A nanobody against the molybdopterin synthase catalytic subunit

The target was the catalytic subunit of a bacterial molybdopterin synthase: MPVRIQTKDFDAGAEVAALRRDNPKVGAVASFIGVCRDANDGGAVTKMTLEHYPGMTEKALDKIVSEAKSRWEVMDVLVVHRVGELKPTDQIVLVVVTGAHRGEAFAACEFIMDYLKTRAPFWKKEETPLGARWVEARSSDDEAAQRWEPPKSSAA

The binder began as this nanobody: EVQLVESGGGLVQPGGSLRLSCAASGFTFRSYMMSWVRQAPGKGLEWVSYIIPGTDEANYADSVKGRFTISRDNSKNTLYLQMNSLRAEDTASYYCARLGYVFGGDNVWGQGTLVTVSS

Predicted starting complex, target first:
Amino acid sequence: MPVRIQTKDFDAGAEVAALRRDNPKVGAVASFIGVCRDANDGGAVTKMTLEHYPGMTEKALDKIVSEAKSRWEVMDVLVVHRVGELKPTDQIVLVVVTGAHRGEAFAACEFIMDYLKTRAPFWKKEETPLGARWVEARSSDDEAAQRWEPPKSSAA
Amino acid sequence: EVQLVESGGGLVQPGGSLRLSCAASGFTFRSYMMSWVRQAPGKGLEWVSYIIPGTDEANYADSVKGRFTISRDNSKNTLYLQMNSLRAEDTASYYCARLGYVFGGDNVWGQGTLVTVSS
């Protein structure tokens, strides 16, 4: 439950409410929303495509959440992260932490965001060294048609 | 300046082994996830592996699981890829990468090192 990767937007207010609802021990909720800006160090941004490797990304984010919970006494943690095409003003990531007291909730929330900065296995498709396109999963071993699983989300 | 420099590529026979190295400088290497990405001739980029800082847990693409091992030596600021049981389809330019998070700066790529698996 603590990590979701999706292309669709999220309703941060609804997610925050759901995480604290019906738990009388919660005394604090800390949250952070990362938003796509119209500029970065490299200049103006009009659109970006954010990619990841499904399965591996979830494991990495789960480890970050687990580390935060091992360091601070908090109750519930939610991380919702978008992938795919994003434009300025779009929400990108939501982190929510609940706990008894504000100190632990803020610390865990900040820690999770700081760790995402250096450990989250997402990448911007447009920043490849040769302008090359990434290999799609369907080009490996011709097994996609036989799996009957939902297709993976794709930023292409 | 942030730099990544790969080495260790070359010609190897099928079933052989190679070890790639990536020397990193200009940033706090031990704090970052590091990745290997490859590009076969005439093909797109394929994510090969990444390694998480601190715990050094690693993840691999299905095409290389069981044959490739990513590792790092933080005292030498060096990332490695041990490639065993090499196959013709592993022929590619291999890139060391520090892939930036959306808010954590730009991606940094090495120049690549060519691995050719051929009789």
């Amino acid at each position: 439950m603590p990590v979701r990767i999706q292309t669709k937007d999220f309703d941060a207010g609804a997610e925050v409410a759901a995480l604290r609802r019906d738990n009388p021990k919660v005394g604090a909720v800390a949250s952070f929303i990362g938003v796509c800006r119209d500029a970065n160090d490299g200049g103006a941004v009009t659109k970006m495509t954010l990619e990841h490797y499904p399965g591996m990304t979830e494991k990495a984010l789960d480890k970050i959440v687990s580390e935060a919970k091992s360091r601070w006494e908090v109750m519930d943690v939610l991380v919702v992260h978008r992938v795919g095409e994003l434009k300025p003003t779009d929400q990108i990531v939501l982190v929510v932490v609940t706990g008894a007291h504000r100190g632990e909730a803020f610390a865990a929330c900040e820690f999770i965001m700081d760790y995402l900065k250096t450990r989250a296995p997402f990448w911007k498709k447009e920043e490849t060294p040769l302008g090359a396109r990434w290999v799609e999963a369907r080009s490996s071993d011709d097994e996609a048609a036989q799996r009957w699983e939902p297709p993976k989300s794709s930023a292409a | 300046e942030v730099q990544l420099v790969e080495s260790g590529g070359g010609l190897v026979q099928p079933g052989g082994s190679l070890r790639l190295s990536c020397a990193a400088s200009g940033f706090t290497f031990r704090s970052y996830m590091m990745s290997w990405v490859r590009q076969a001739p005439g093909k797109g980029l394929e994510w090969v592996s990444y390694i998480i800082p601190g715990t050094d847990e690693a993840n691999y693409a299905d095409s290389v699981k069981g044959r490739f091992t990513i590792s790092r030596d933080n005292s030498k600021n060096t990332l490695y890829l041990q490639m065993n049981s090499l196959r013709a389809e592993d022929t590619a330019s291999y890139y060391c990468a520090r892939l930036g998070y959306v808010f954590g700066g730009d991606n940094v790529w090495g120049q690549g090192t060519l691995v050719t698996v051929s009789s």

The site centred on target residues Lys117 to Trp123, where CDR1 paired backbone to backbone with Thr118. CDR2 met the target helix bearing Met56 and Lys63, while CDR3 reached a largely hydrophobic surface around the target's Met48, His81, Ile92 and Met113. Numbering is sequential along each chain and follows no antibody scheme. All structures and outcomes here were computed, and none was measured in an experiment.

The first mutant was S31I/M33L/L99H. Ser31 and Met33 had made backbone hydrogen bonds to target Thr118, and Leu99 had rested on target Trp123. It came out ahead in the prediction, and all three edits were kept. Ile31 added a backbone bond to target Arg119, Leu33 lay against target Arg119 and Pro121, and His99 bonded to the backbone of target Phe122. Histidine can both pack and hydrogen-bond, which may have helped, though its share was not isolated.

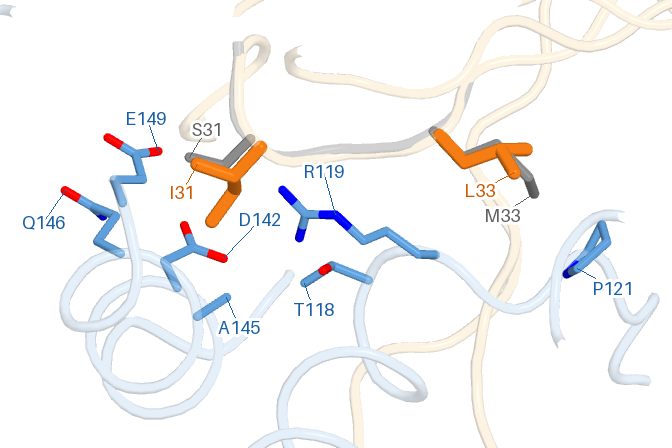
M33L and S31I near target Thr118, Arg119 and Pro121, with the old binder laid onto the new pose, old side chains gray, new ones orange and target residues blue. The close-ups each come from a single predicted structure, whose polar contacts are dashed; the description keeps to bonds found in a majority of the models.

In A97F/Y101H, Ala97 had touched target Trp123, while Tyr101 had hydrogen-bonded to target His81 and nestled among Leu116, Lys117, Ala120 and Phe122. The pair was computed to be strongly unfavorable. Phe97 still met the tryptophan, but His101 retained only target Lys117, suggesting that the smaller ring could not fill the pocket.

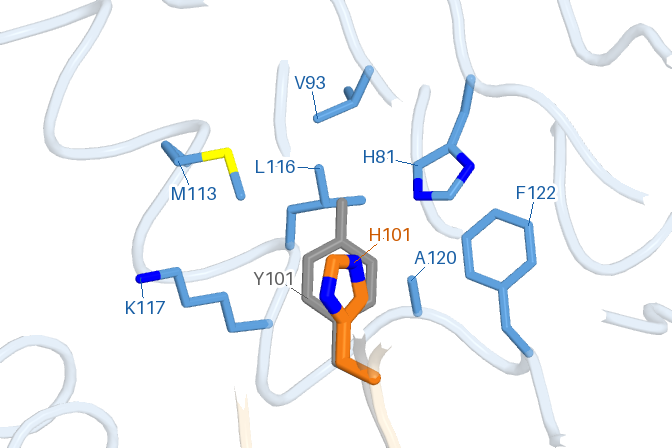
Y101H among target His81, Leu116, Lys117 and Phe122.

E57D/V102P changed a glutamate salt-bridged to target Lys63 and a valine lying on target Met48, Leu50 and Ile92. Computed to be favorable, it became the best design so far. Both replacements kept those partners, and binder Asp106 traded its salt bridge with target Lys124 for bonds to the backbone of target Val135. Proline may have stiffened CDR3 usefully, but either edit could have been responsible.

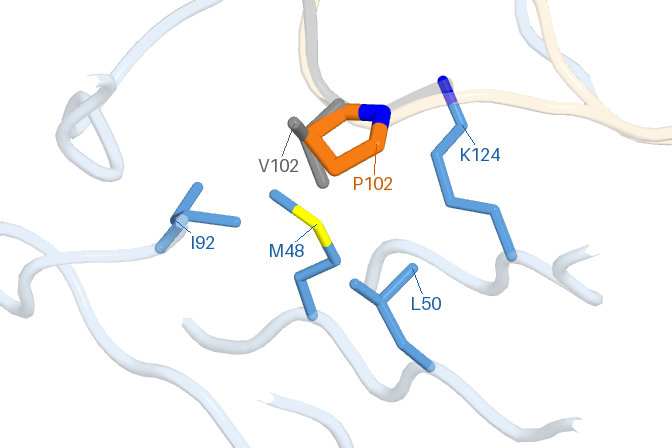
V102P beside target Met48, Leu50 and Ile92.

Y32H/Y101F replaced two tyrosines that had hydrogen-bonded to target Asp142 and His81, respectively. This mutant came out behind in the prediction. His32 stayed on target Thr118 and Phe101 kept most of its packing, but both bonds disappeared, so one or both hydroxyls probably mattered.

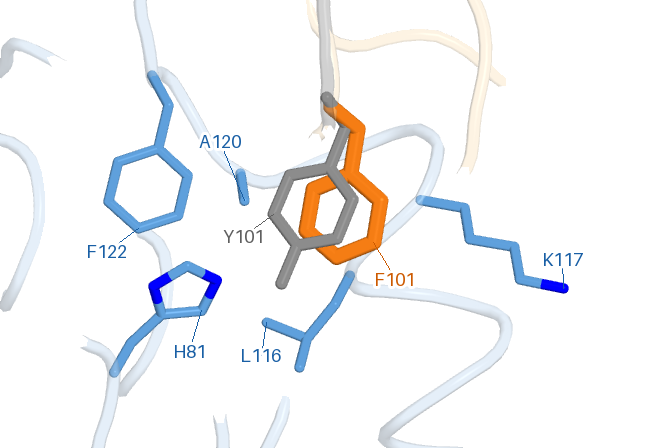
Y101F near target His81 and Phe122, with the old binder laid onto the new pose.

Next came D106Q/N107P. Asp106 had held the backbone of target Val135, and Asn107 that of target Lys124. The prediction put this mutant far behind. The binder shifted, Gln106 hardly reached the target, and Pro107 met only target Glu127. Proline cannot donate a hydrogen bond and may also have bent the loop away.

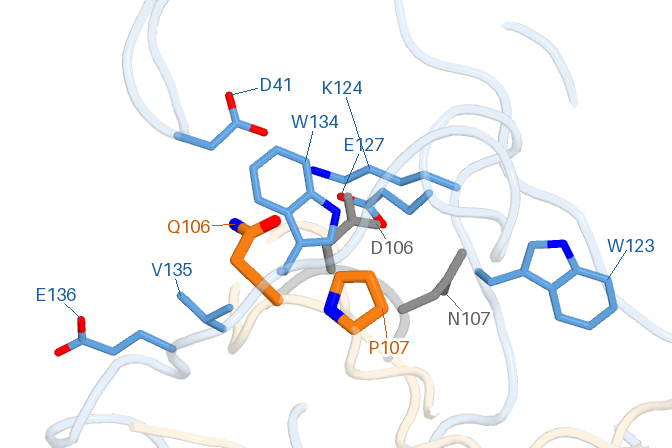
D106Q and N107P near target Lys124, Glu127 and Val135.

H99L/P102V restored two starting residues where His99 had bonded to target Phe122 and Pro102 had covered the patch around target Leu50. The reversion was computed to be highly unfavorable. In an altered pose, Val102 covered the same patch, whereas Leu99 kept only target Trp123. Losing the histidine's bond was a plausible cost, perhaps compounded by a looser loop.

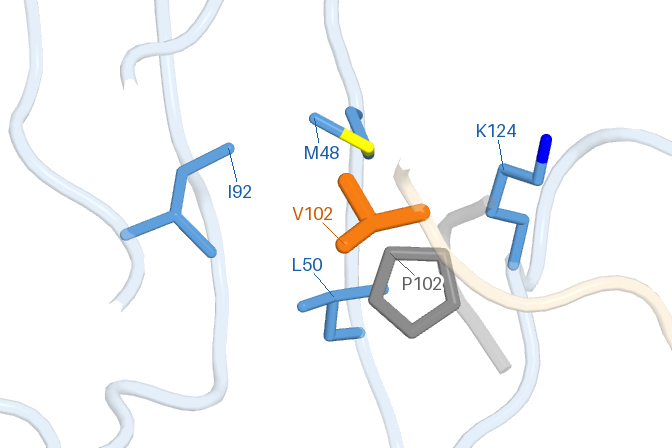
P102V against target Met48, Leu50 and Ile92.

D57N/P102S/N107S edited the residues engaging target Lys63, the Leu50 patch and the Lys124 backbone, respectively. It fell far behind in the prediction. As the binder moved, Asn57 lost the salt bridge, Ser102 lost target Leu50, and Ser107 kept its bond but left target Trp123. A small polar residue probably suited the hydrophobic patch poorly, although any of these losses could have counted.

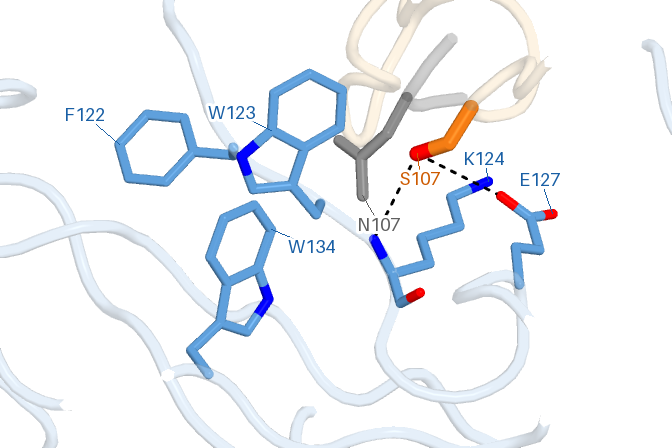
N107S near target Trp123, Lys124 and Glu127.

In Y50R/G100L, Tyr50 had bonded to the backbone of target Met56 and Ala60, and Gly100 had just grazed target Ala120, Phe122 and Lys124. The computed effect was very unfavorable. No reliable pose emerged, so there were no contacts to explain the result.

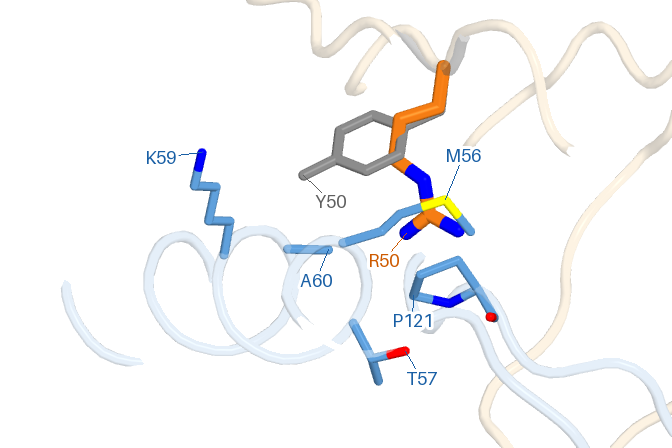
Y50R near target Met56 and Ala60, with the mutant laid onto the earlier design's pose.

I31D/H99I/P102V altered Ile31, which had touched target Thr118, Arg119, Asp142 and Gln146, along with the residues on target Phe122 and Leu50. It too came out far behind in the prediction. The pose changed, leaving Asp31 with only target Thr118 and Ile99 with only target Trp123, while Val102 kept the proline's partners. An aliphatic residue at 99 again seemed inadequate, and target Asp142 may have repelled the new aspartate.

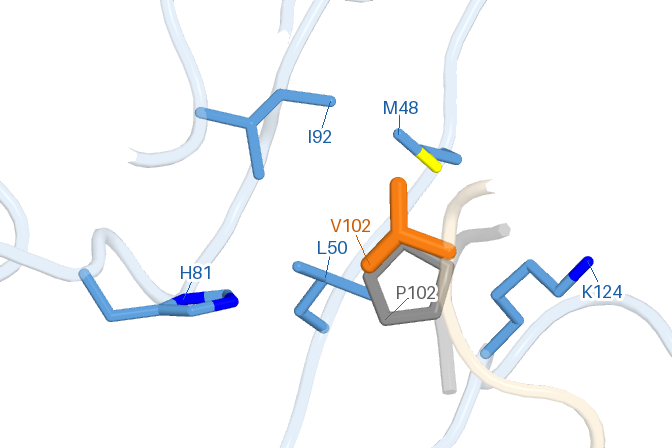
P102V with target Met48, Leu50, His81 and Ile92.

Before L33M/N59L/F103I, Leu33 had lain on target Arg119 and Pro121, Asn59 had brushed target Met56, and Phe103 had covered target Gly34, Ile92, Val93 and Met113. The combination was computed to be unfavorable. In a shifted pose, Leu59 gained packing on target Tyr53 and Met56, but Met33 lost target Arg119 and Ile103 reached only target Phe32. Losing the broad aromatic ring may have outweighed the gain.

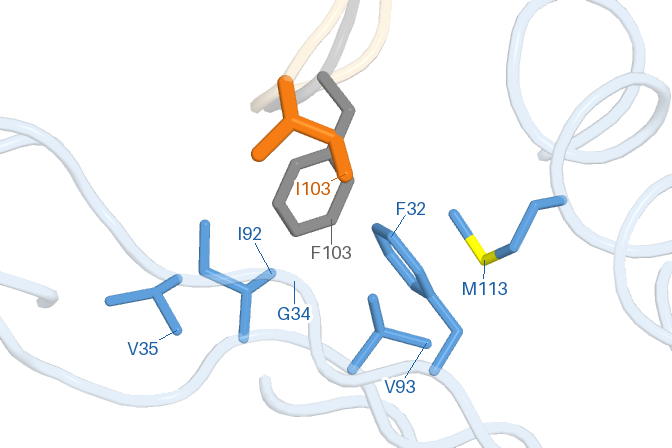
F103I near target Phe32, Gly34 and Met113, with the old binder laid onto the new pose.

I31Q/Y32G changed two CDR1 neighbours that had both rested on target Thr118 and Asp142. In the prediction it trailed by a wide margin. Gln31 scarcely met the threonine, Gly32 had no lasting contact, and the binder moved. Removing the ring and freeing the backbone probably unsettled CDR1.

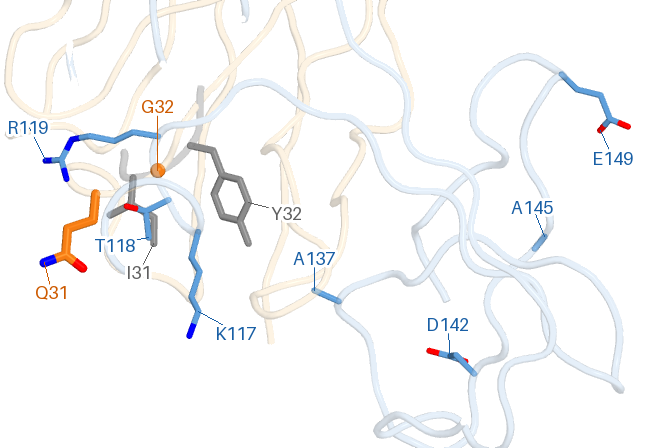
I31Q and Y32G near target Thr118, Arg119 and Asp142.

T28I/D106L/N107H replaced a threonine hydrogen-bonded to target Asp142 and Gln146, plus the pair holding target Val135 and Lys124. It was computed to be strongly unfavorable. Ile28 and Leu106 largely disengaged, while His107 bonded instead to the backbone of target Phe122 and Trp123. Those bonds apparently could not make up for the polar contacts lost.

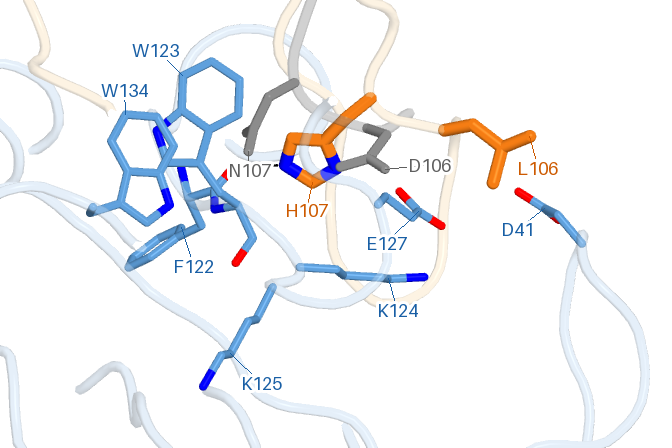
N107H and D106L near target Phe122, Trp123 and Lys124.

I52M/T55D lay in CDR2, where Ile52 had touched target Lys63 and Thr55 had lacked a steady partner. This mutant came out ahead in the prediction and became the best design so far. Met52 spanned target Lys63 and Arg119, and Asp55 joined binder Asp57 in pairing with that lysine. Longer reach and complementary charge were both plausible contributors. Elsewhere, binder Asp106 returned from target Val135 to a salt bridge with target Lys124.

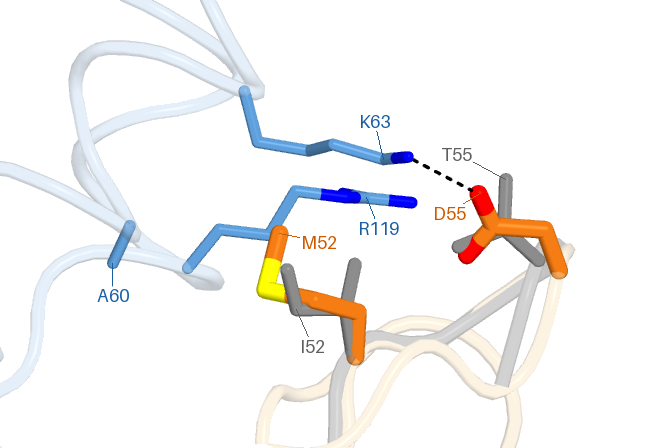
I52M and T55D near target Lys63 and Arg119, with the old binder laid onto the new pose.

Y101K/N107D put charges in place of the tyrosine on target His81 and the asparagine on target Trp123 and Lys124. The prediction placed it far behind. With the binder displaced, Lys101 found a salt bridge to target Asp141 but abandoned most of the pocket and approached target Arg138. Asp107 kept its contacts but sat near target Glu127. Lost packing and like-charge repulsion probably both hurt.

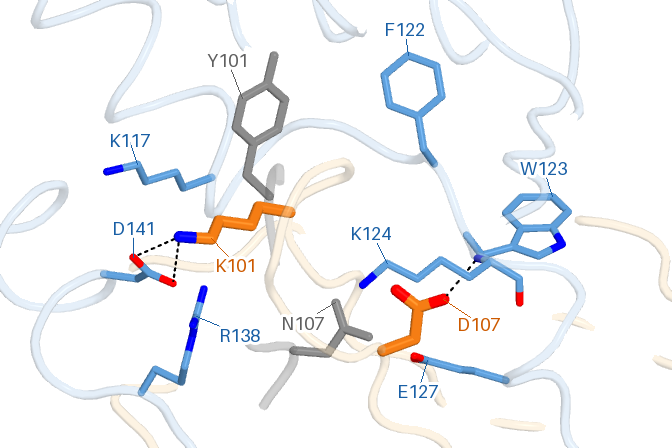
Y101K and N107D with target Lys117, Glu127, Arg138 and Asp141.

In Y32F/D57T/D106N, Tyr32 had leaned on target Thr118, and the aspartates had paired with target Lys63 and Lys124. The mutant came out about level in the prediction and was not kept. Phe32 preserved the packing, Thr57 and Asn106 hydrogen-bonded to the same lysines, and Asn106 also reached the backbone of target Val135. Neutral hydrogen bonds seemed able to substitute, perhaps because binder Asp55 still supplied a charge.

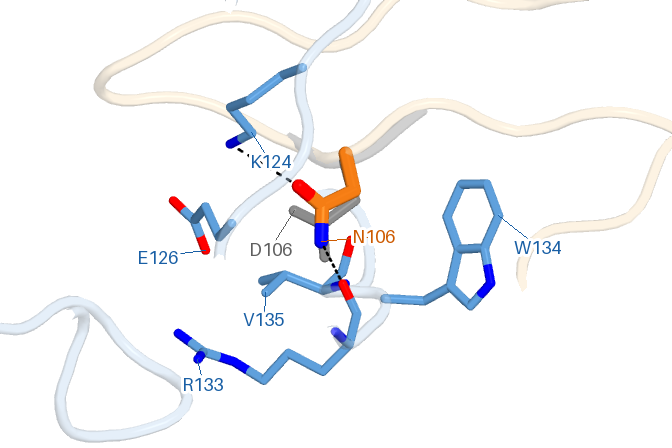
D106N near target Lys124, Trp134 and Val135, with the old binder laid onto the new pose.

R98K/F103P changed an arginine with no persistent target contact and the phenylalanine on target Gly34 and Met113. It was computed to be unfavorable. Lys98 remained unengaged, and in a shifted pose Pro103 made a backbone bond to target Lys124 but none of the ring's contacts, which was the likelier cost.

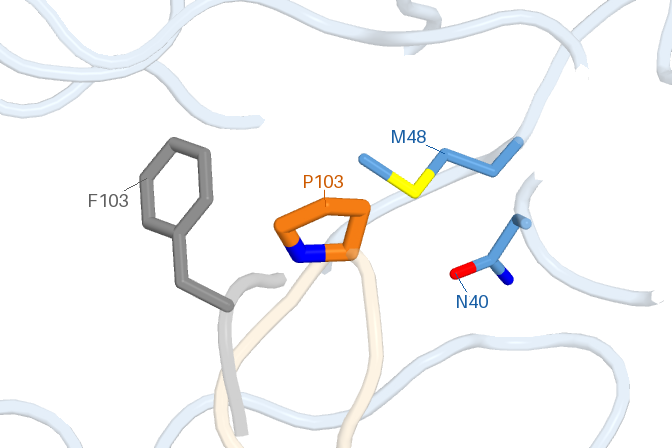
F103P with target Asn40 and Met48.

The best design overall carried S31I/M33L/I52M/T55D/E57D/L99H/V102P and came out far ahead of the start in the prediction, with a confidently modelled interface. Its sequence was: EVQLVESGGGLVQPGGSLRLSCAASGFTFRIYLMSWVRQAPGKGLEWVSYIMPGDDDANYADSVKGRFTISRDNSKNTLYLQMNSLRAEDTASYYCARHGYPFGGDNVWGQGTLVTVSS

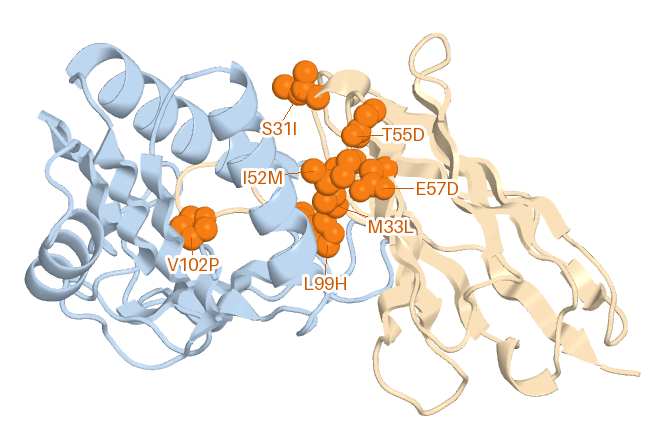
The final complex, with the target pale blue, the binder pale orange and side chains that differ from the start as orange spheres.

Since edits always came in groups, preferences at single positions remained inferences. In CDR3, the predictions favored histidine at 99 bonding to the backbone of target Phe122, tyrosine at 101 reaching target His81, proline at 102 on the target's Leu50 patch, and an aromatic ring at 103 over target Gly34 and Met113. Short polar side chains suited the binder near target Lys124, with aspartate or asparagine at 106 and asparagine at 107. In CDR1, they favored aliphatic residues at 31 and 33 flanking tyrosine or phenylalanine, with the backbone bonded to target Thr118. In CDR2, they favored keeping Tyr50 and placing Met52 and acidic side chains around target Lys63. The changes to avoid, on these predictions, were removing the aromatic rings, making 99 aliphatic, trading hydrogen-bonding residues for nonpolar ones, and adding charges beside like charges on the target.